Fitting an antibody to a DUF1642 protein from Salicibibacter

How does a binder grip a surface where aromatic rings sit among charged side chains? The rings favor close, oily contact, while the charges need water or a polar partner. This largely helical site on a DUF1642 domain-containing protein from Salicibibacter poses both problems at once. All the structures and binding effects here come from computer prediction, not from the bench.

The target: MEIKKPVLTKEQAECLDYWGRWDRIKDEMVLQHLSKKWGSKEDKCLNDLSNKDFITAVYYGYEVEKTPEEAAKQYYDCLSNGQRFSVTKTLNILGIEVGGINKDVGE

The starting antibody Fv: VH: QVQLVQSGAEVRKPGASVKVSCKASGDTFSNYELSWVRQAPGQGLEWMGSIELMFGETAYAQKFQGRVTITADESTSTAYMELSSLRSEDTAIYYCARLPSPFFKSSSWGKGTLVTVSS VL: DIQMTQSPSTLSASIGDRVTITCRASEGISSYLAWYQQKPGKAPKLLIYKASNLASGAPSRFSGSGSGTDFTLTISSLQPDDFATYYCQQDKRLPYTFGGGTKLEIK

Here is the predicted structure of the unmutated complex.
């Protein structure tokens, strides 16, 4: 059974980005989490991570959640041209705009 | 909102030490980072070091490693920077600052403390 | 250490001009770059954080762009209050580093 990287919210990932610039505090971060004492408003989101997920994220890494639009774009990029056309047409019929599929990404 | 109030100007002879204080007021003294940045006359900004306030970890620019010590006292909401073995090249304005980070999407700067090193 | 190379070091411009200042990192810093304005005798003032986000209180004529290693600060229409020295700074990894500065002068 392989250990999967946890999927973090964007807020959780921003918290870990800050701590990651401080290479020497990983063990202290884990000890803080095990005590369940992330008390500041900016850090409280970390309390939603299980001990396993937090430890995995700190030592082995993590993925960041995608918006539905980002997930759709990732799926679309793996498709053939014919499949891409079908997705684009379906989104247009539904009136849904997704950047990088049926809307310019510069907007 | 954090306001940073620094101690007053200092004059020192070469070889001495100086300790500059930076008191945070307004908002709660954060468990986040405070940085010290200096600027010699007519020169650019130079990051000296920072302290992460939750765990007390410090990091210093290599140029200052061994001469600078950054500390904080949570009970008084005050950070300190001590620079030892002063030289004339250390004449500068010393700023404390809370720089942007994922936790602080703004910045706060003290007004600066002039340290003059002259024989 | 991540070196920040700022260009130009001095820039002469007229009121109303569009001004662009560049900053290059010696290695990838994602979007962890800030822009500061400093006037003589004053502490630096944050203009842009995380490469492209306008800081509170900064005029809307300032904008930032870039990711990775190449970043720009743009002033869309130069005003008299904008004649100052501008610094970029990376905050991706300790030790933090500043660019050498760009002095923006009249004419």
């Amino acid at each position: 059974m392989e250990i999967k990287k946890p999927v973090l919210t964007k807020e959780q990932a921003e918290c870990l980005d800050y701590w990651g610039r401080w290479d020497r505090i990983k063990d202290e971060m884990v000890l803080q989490h095990l005590s369940k004492k992330w008390g500041s408003k900016e850090d409280k989101c970390l309390n939603d991570l299980s001990n396993k997920d937090f430890i995995t994220a700190v030592y082995y890494g993590y993925e960041v959640e995608k918006t539905p639009e980002e997930a759709a774009k990732q799926y679309y990029d793996c498709l053939s041209n014919g499949q891409r056309f079908s997705v684009t047409k379906t989104l247009n019929i539904l009136g849904i705009e997704v950047g990088g599929i049926n809307k310019d990404v510069g907007e | 909102q954090v306001q940073l109030v620094q101690s007053g100007a200092e004059v020192r002879k070469p070889g001495a030490s100086v300790k500059v204080s930076c008191k945070a007021s307004g908002d709660t003294f954060s468990n986040y980072e405070l940085s010290w940045v200096r600027q010699a006359p007519g020169q650019g900004l130079e990051w000296m070091g920072s302290i992460e306030l939750m765990f007390g970890e410090t990091a210093y620019a290599q140029k200052f490693q061994g001469r600078v010590t950054i500390t904080a006292d949570e009970s008084t909401s005050t950070a300190y920077m001590e620079l030892s073995s002063l030289r004339s090249e250390d004449t500068a304005i010393y700023y404390c600052a809370r720089l942007p980070s994922p936790f602080f999407k703004s910045s706060s700067w003290g007004k600066g403390t002039l340290v003059t090193v002259s024989s | 250490d991540i070196q920040m190379t700022q260009s130009p070091s001095t820039l002469s411009a007229s009121i109303g001009d569009r001004v662009t200042i560049t900053c290059r990192a010696s290695e990838g810093i994602s979007s962890y770059l800030a822009w500061y304005q400093q006037k003589p005798g004053k502490a630096p003032k944050l203009l842009i954080y995380k490469a492209s986000n306008l800081a509170s209180g900064a005029p809307s004529r300032f904008s930032g762009s870039g990711s990775g290693t190449d970043f720009t600060l743009t002033i869309s229409s130069l005003q008299p209050d904008d004649f100052a020295t501008y610094y970029c700074q990376q905050d991706k990894r300790l030790p933090y580093t500043f660019g050498g500065g760009t002095k923006l002068e009249i004419k």

Numbering runs sequentially along each chain. Binder residues are marked VH or VL, and unmarked residues belong to the target. Each mutant is built on the running best, initially the starting antibody, and compared with it.

We begin with S to D at VH position 50, in CDR-H2, where the serine rests against W22. Would this disrupt binding? Prediction: yes, severely. The model cannot place the mutant with confidence, so its contacts are unknown. A larger, charged group may be hard to accommodate beside the tryptophan ring.

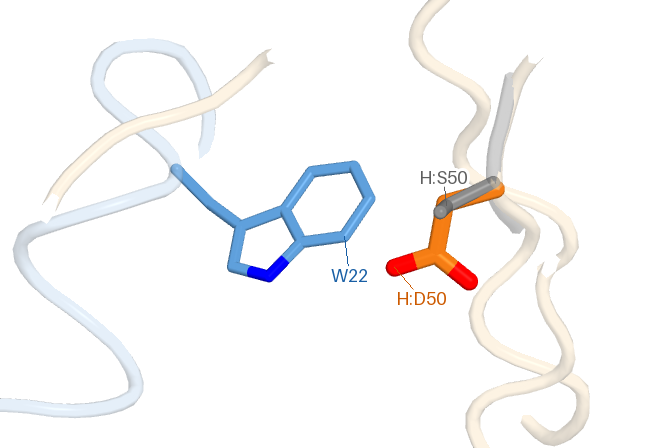
S to D at VH 50 near W22, overlaid on the earlier pose, with the old side chain gray, the new one orange and target residues blue. Here and below, any dashes link polar atoms that lie close in one sampled model; some don't hold up in repeat predictions, and the text doesn't count them.

Next is F to W at VH position 55, also in CDR-H2. The phenylalanine nestles among W19, I25, E28, M29 and Q32. True or false: this mutant would outperform the running best. Prediction: false, it would fall far behind. No reliable pose emerges. Tryptophan's double ring may be too big for a space that phenylalanine already fills.

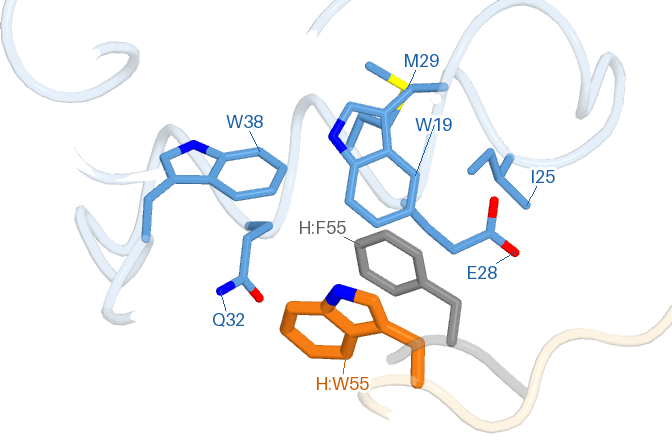
F to W at VH 55, overlaid on the earlier pose, with W19, I25, E28, M29, Q32 and W38.

If we swap S to M at VH position 50, replacing the serine beside W22, does the binder hold on any differently? Prediction: yes, it loses hold, though less than with aspartate. The pose is again uncertain. Since an uncharged replacement also suffers, size is probably part of the problem.

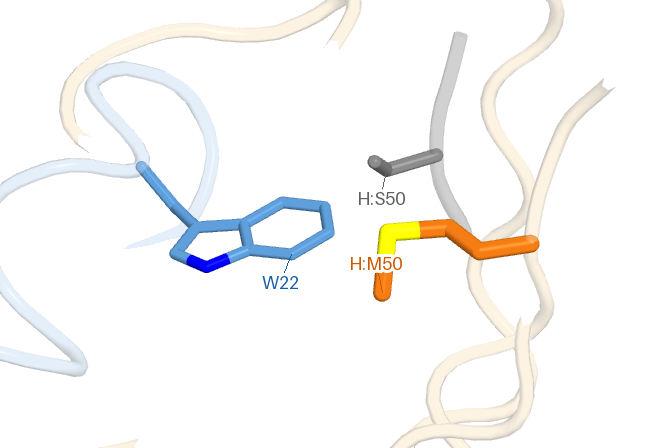
S to M at VH 50, with W22.

In CDR-H1, VH E33 lies against Y18 and W22 and makes a backbone hydrogen bond with Y18. Would E to R at position 33 disrupt binding? Prediction: yes, badly. There is no trustworthy pose to inspect, but a longer, positive side chain could crowd the rings or repel nearby R21.

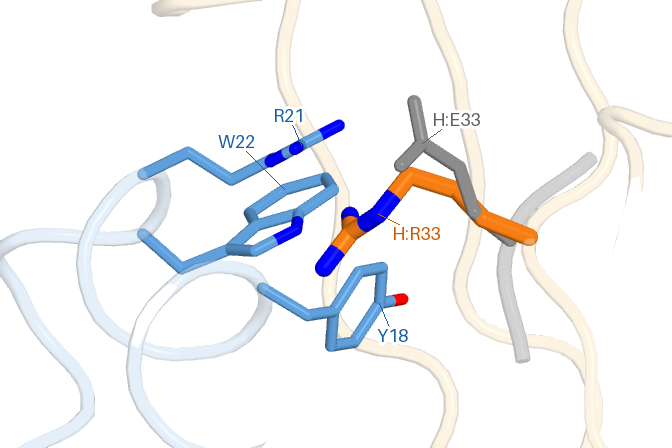
E to R at VH 33, overlaid on the earlier pose, with Y18, R21 and W22.

Now K to R at VH position 105, in CDR-H3, comes with Y to I at VL position 96, in CDR-L3. The lysine forms a salt bridge with E14, and the tyrosine touches and hydrogen-bonds to R21. True or false: this pair would beat the running best. Prediction: false, the two would tie.

VH R105 finds no lasting partner, VL I96 only grazes R21, and VL D91 loses its backbone hydrogen bond with R21. A new salt bridge from VH E33 to R21 may compensate.

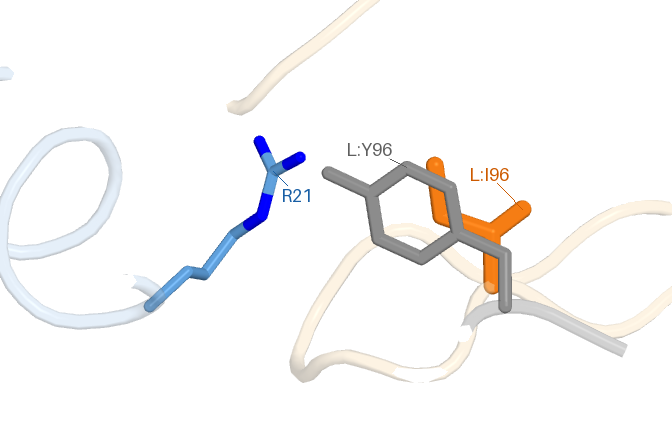
Y to I at VL 96, with R21.

VH F103, in CDR-H3, sits against C15, Y18, W19 and E42. If we swap F to I at position 103, does the grip change? Prediction: yes, the binder holds on better, and this becomes the running best.

Isoleucine gives up W19, keeps the other partners and reaches E14. VH P102 now meets R21 and VH F104 meets Y18, while VH E33 slips off Y18. The gain may come from the loop settling differently around the new side chain.

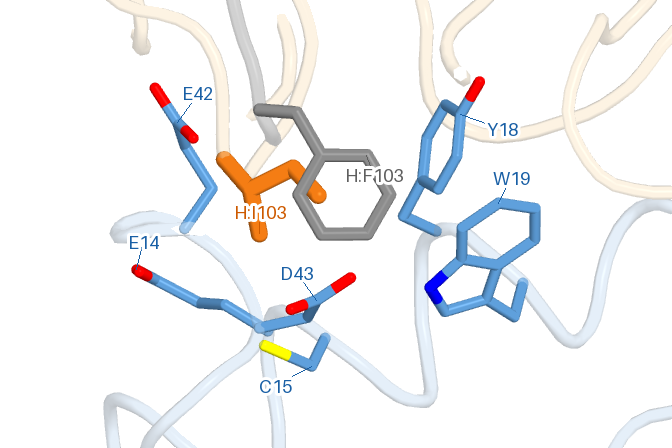
F to I at VH 103, with E14, C15, Y18, W19, E42 and D43.

In CDR-H2, VH E57 touches W22 and I25 and now forms a salt bridge with R24. Would E to A at position 57 disrupt binding? Prediction: no, it enhances binding, and the alanine is carried forward.

Alanine keeps only W22, and VH E33 returns to Y18. Lost contacts don't explain a gain, but the glutamate lay close to E28 in the starting design. Removing a charge from these partly oily, partly acidic surroundings may be worth more than the salt bridge.

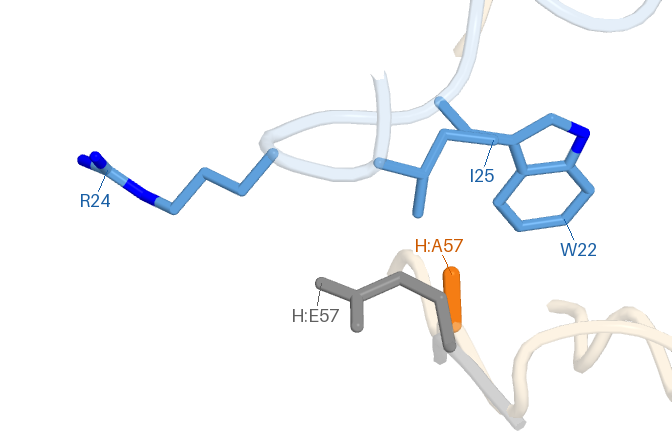
E to A at VH 57, with W22, R24 and I25.

Next, I to H at VH position 103 replaces the isoleucine touching E14, C15, Y18 and E42. True or false: histidine would do better. Prediction: false, they come out level, so isoleucine stays.

Histidine contacts Y18, W19 and E42 and hydrogen-bonds to D43. Meanwhile VH P102 leaves R21 and VH F104 leaves E42, so the polar gain plausibly just offsets lost packing.

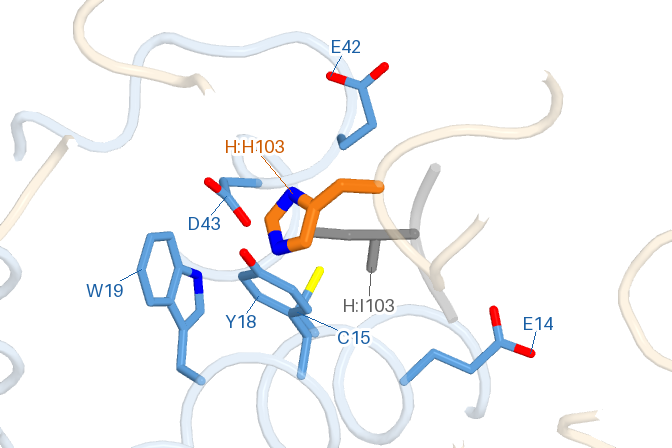
I to H at VH 103, with Y18, W19, E42 and D43.

Suppose we combine I to Y at VH position 103 with Y to R at VL position 32, in CDR-L1, where the tyrosine touches and hydrogen-bonds to D17. Does the binder hold on any differently? Prediction: not really, it is the same as before.

VH Y103 lies against C15, Y18, E42 and D43, with hydrogen bonds to W19 and D43. VL R32, however, loses D17 and ends up near the like charge of R21, and VL K92 loses its backbone hydrogen bond with R21. Opposing effects may cancel.

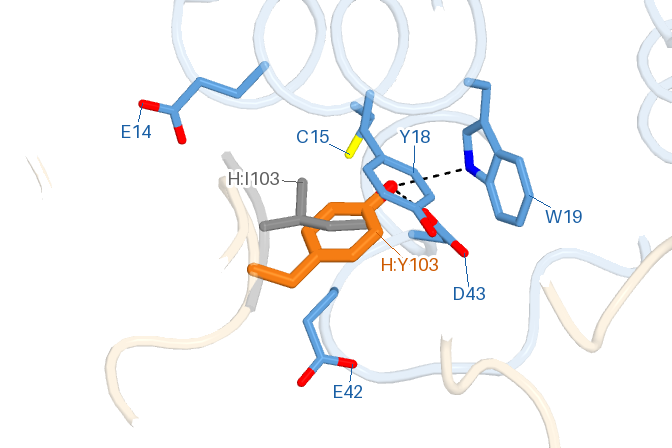
I to Y at VH 103, with C15, Y18, W19, E42 and D43.

VH M54, in CDR-H2, leans on W19 and W38. Would M to L at position 54 disrupt binding? Prediction: no, binding looks undisturbed, and methionine stays. Leucine reaches the same tryptophans, suggesting that either medium-sized hydrophobic side chain will serve.

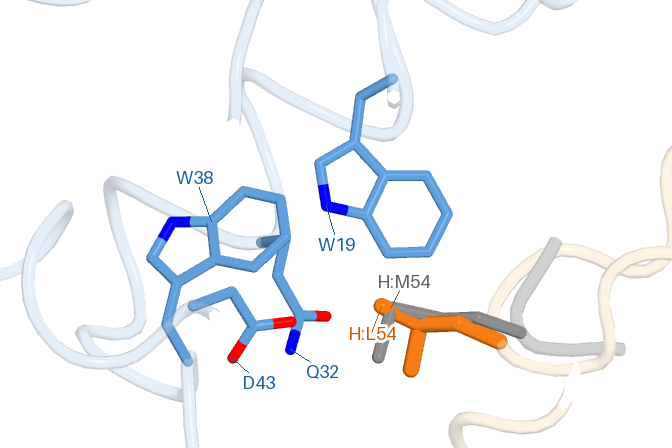
M to L at VH 54, with W19 and W38.

In CDR-H3, VH P102 touches E14, Y18 and R21. True or false: P to N at position 102 would outperform the running best. Prediction: false, it is a draw.

Asparagine hydrogen-bonds to D17, R21 and the E14 backbone. But VL Y96 loses R21 and VL Y32 no longer rests on D17, so the new bonds seem to replace existing contacts rather than add to them.

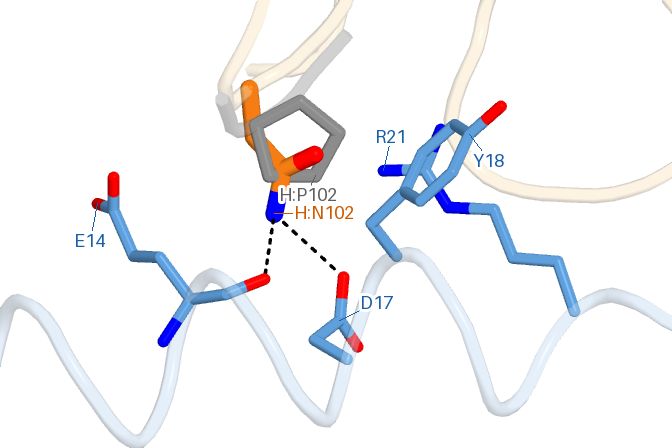
P to N at VH 102, with E14, D17, Y18 and R21.

The next mutant pairs S to N at VH position 50 with Y to W at VL position 96. The serine now only brushes W22, while the tyrosine touches and hydrogen-bonds to R21. Does the hold change? Prediction: yes, it weakens.

VH N50 presses on W22, and VL W96 keeps R21 but without the hydrogen bond. VH E33 loses its packing on Y18, as does VL Y32 on D17, though VH N31 gains S40. Crowding at VH 50 would fit the earlier mutants, but either mutation could be responsible.

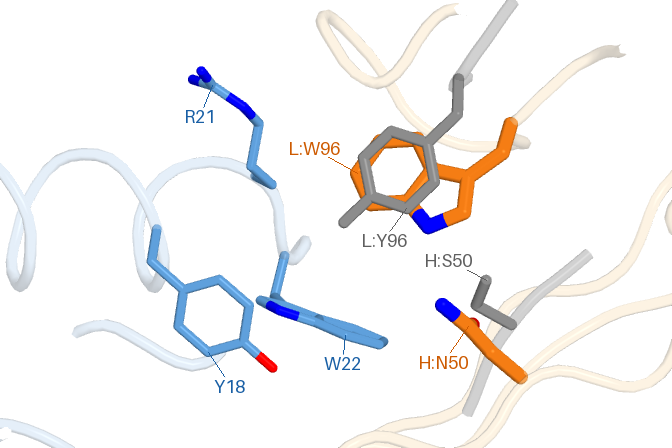
Y to W at VL 96 and S to N at VH 50, with Y18, R21 and W22.

VL L94, in CDR-L3, rests on R21 and W22. Would L to F at position 94 disrupt binding? Prediction: no, it looks much the same. Phenylalanine keeps both partners while VL Y96 stops packing against R21, so the extra bulk apparently buys nothing.

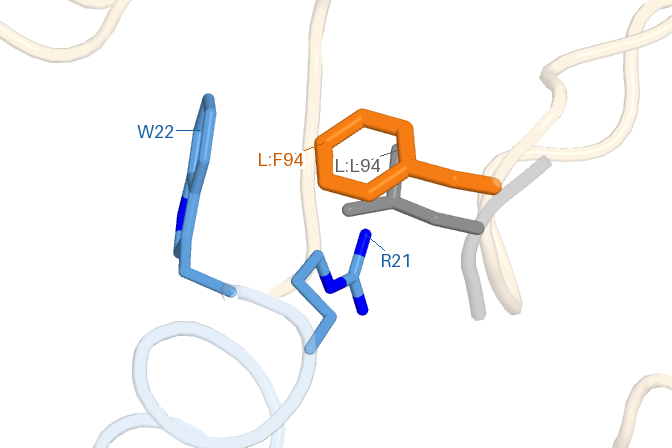
L to F at VL 94, with R21 and W22.

Now take F to Y at VH position 55 with I to R at VH position 103. The phenylalanine touches W19, I25, E28, M29, Q32 and W38, and the isoleucine E14, C15, Y18 and E42. True or false: this mutant would outperform the running best. Prediction: false, it would underperform.

VH Y55 loses M29, Q32 and W38. VH R103 contacts Y18, W19 and E42 and forms a salt bridge with D43. The mutations aren't tested separately, but the tryptophan result also suggests that VH 55 has little room to spare.

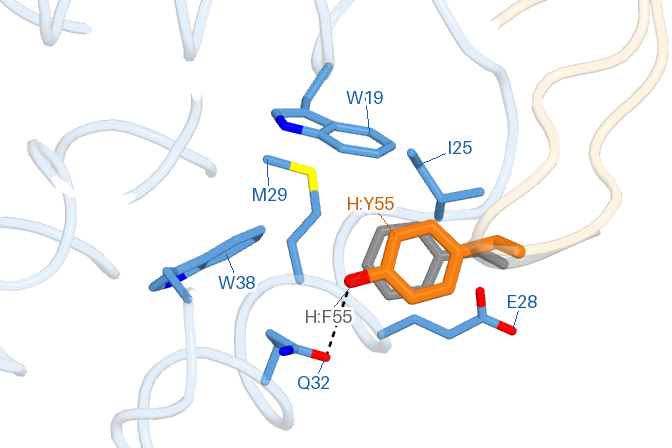
F to Y at VH 55, with W19, I25, E28, M29, Q32 and W38.

VH Y32, in CDR-H1, just skims E42. If we swap Y to F at position 32, does the binder hold on any differently? Prediction: not really. Phenylalanine makes no consistent contact, so the hydroxyl probably contributes little.

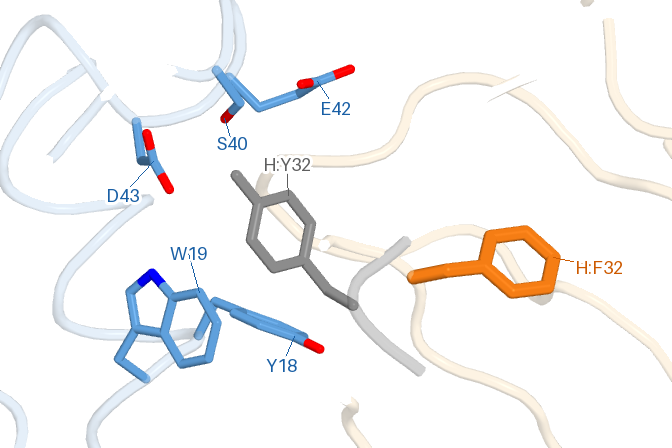
Y to F at VH 32, with E42 and neighboring target residues.

In CDR-H3, P to Y at VH position 102 comes with I to H at VH position 103. The proline touches E14, Y18 and R21, and the isoleucine E14, C15, Y18 and E42. Would the pair disrupt binding? Prediction: no, it enhances binding, and both mutations join the running best.

VH Y102 lies against E14, C15, Y18 and E42 and hydrogen-bonds to the E42 backbone. VH H103 contacts Y18, W19, E42 and D43, hydrogen-bonding to D43. Salt bridges appear from VL D91 to R21 and VL K92 to D17, while contacts from VH F104, VL Y32 and VL Y96 are lost. Histidine alone only tied, which points to the tyrosine or to cooperation, with tyrosine covering the patch that isoleucine vacates.

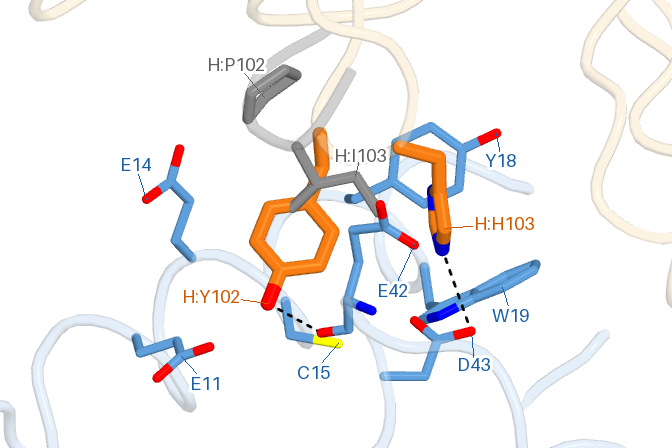
P to Y at VH 102 and I to H at VH 103, the old binder overlaid on the new pose, with E14, C15, Y18, W19, E42 and D43.

VL K92, in CDR-L3, has that salt bridge with D17 and a backbone hydrogen bond with R21. True or false: K to Y at position 92 would do better. Prediction: false, they would tie, so lysine stays. The backbone bond survives, but both new salt bridges disappear, suggesting that neither is essential.

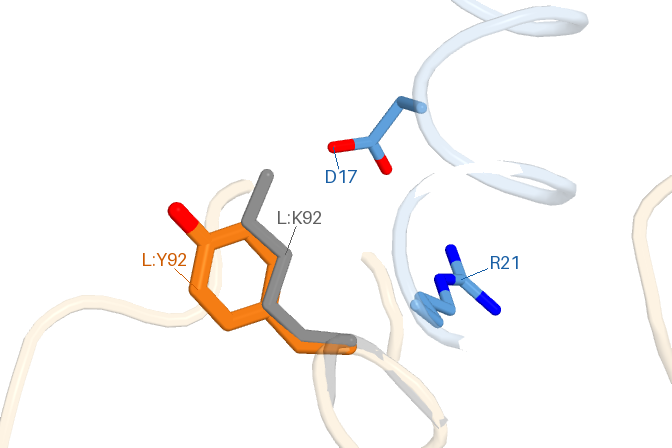
K to Y at VL 92, with D17 and R21.

VH N31, in CDR-H1, makes glancing contact with S40. If we swap N to Q at position 31, does the grip change? Prediction: no, it is about the same. Glutamine finds no stable partner, and VH E33 stops packing against Y18. This position seems peripheral.

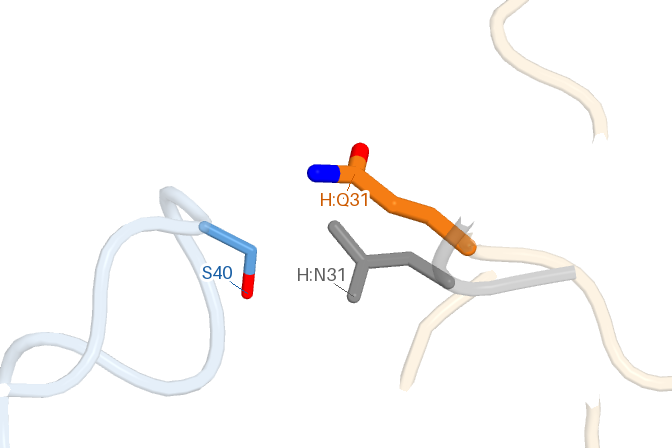
N to Q at VH 31, with S40.

The overall best carries E to A at position 57, P to Y at position 102 and F to H (by way of I) at position 103, all in VH. It is predicted to bind far better than the start, although the modelled interface is only moderately certain.

Its sequence: VH: QVQLVQSGAEVRKPGASVKVSCKASGDTFSNYELSWVRQAPGQGLEWMGSIELMFGATAYAQKFQGRVTITADESTSTAYMELSSLRSEDTAIYYCARLPSYHFKSSSWGKGTLVTVSS VL: DIQMTQSPSTLSASIGDRVTITCRASEGISSYLAWYQQKPGKAPKLLIYKASNLASGAPSRFSGSGSGTDFTLTISSLQPDDFATYYCQQDKRLPYTFGGGTKLEIK

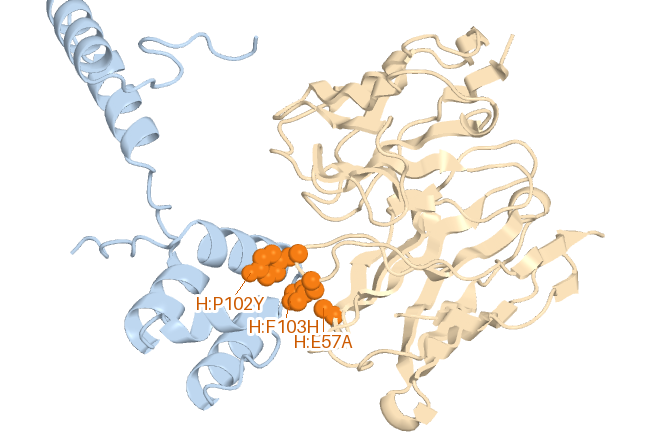
The final complex, with the target pale blue, the binder pale orange and side chains that differ from the start as orange spheres.

What does this target want? The predictions favor close packing on its aromatic residues Y18, W19, W22 and W38. That means phenylalanine at VH 55, methionine or leucine at VH 54, and small residues beside W22, serine at VH 50 and alanine at VH 57, with VH E33 and VH E52 left against the rings. In CDR-H3 they favor tyrosine at VH 102 paired with histidine at VH 103, rings that can both pack and hydrogen-bond around E42 and D43.

Leucine or phenylalanine at VL 94 covers R21 and W22. VL K50, VL D91 and VL K92 supply opposite charges for E14, R21 and D17, though the latter two salt bridges look dispensable. The predictions argue against enlarging VH 50 or VH 55, placing arginine at VH 33, or keeping glutamate at VH 57, and they give little reason to add a polar contact at the cost of existing packing.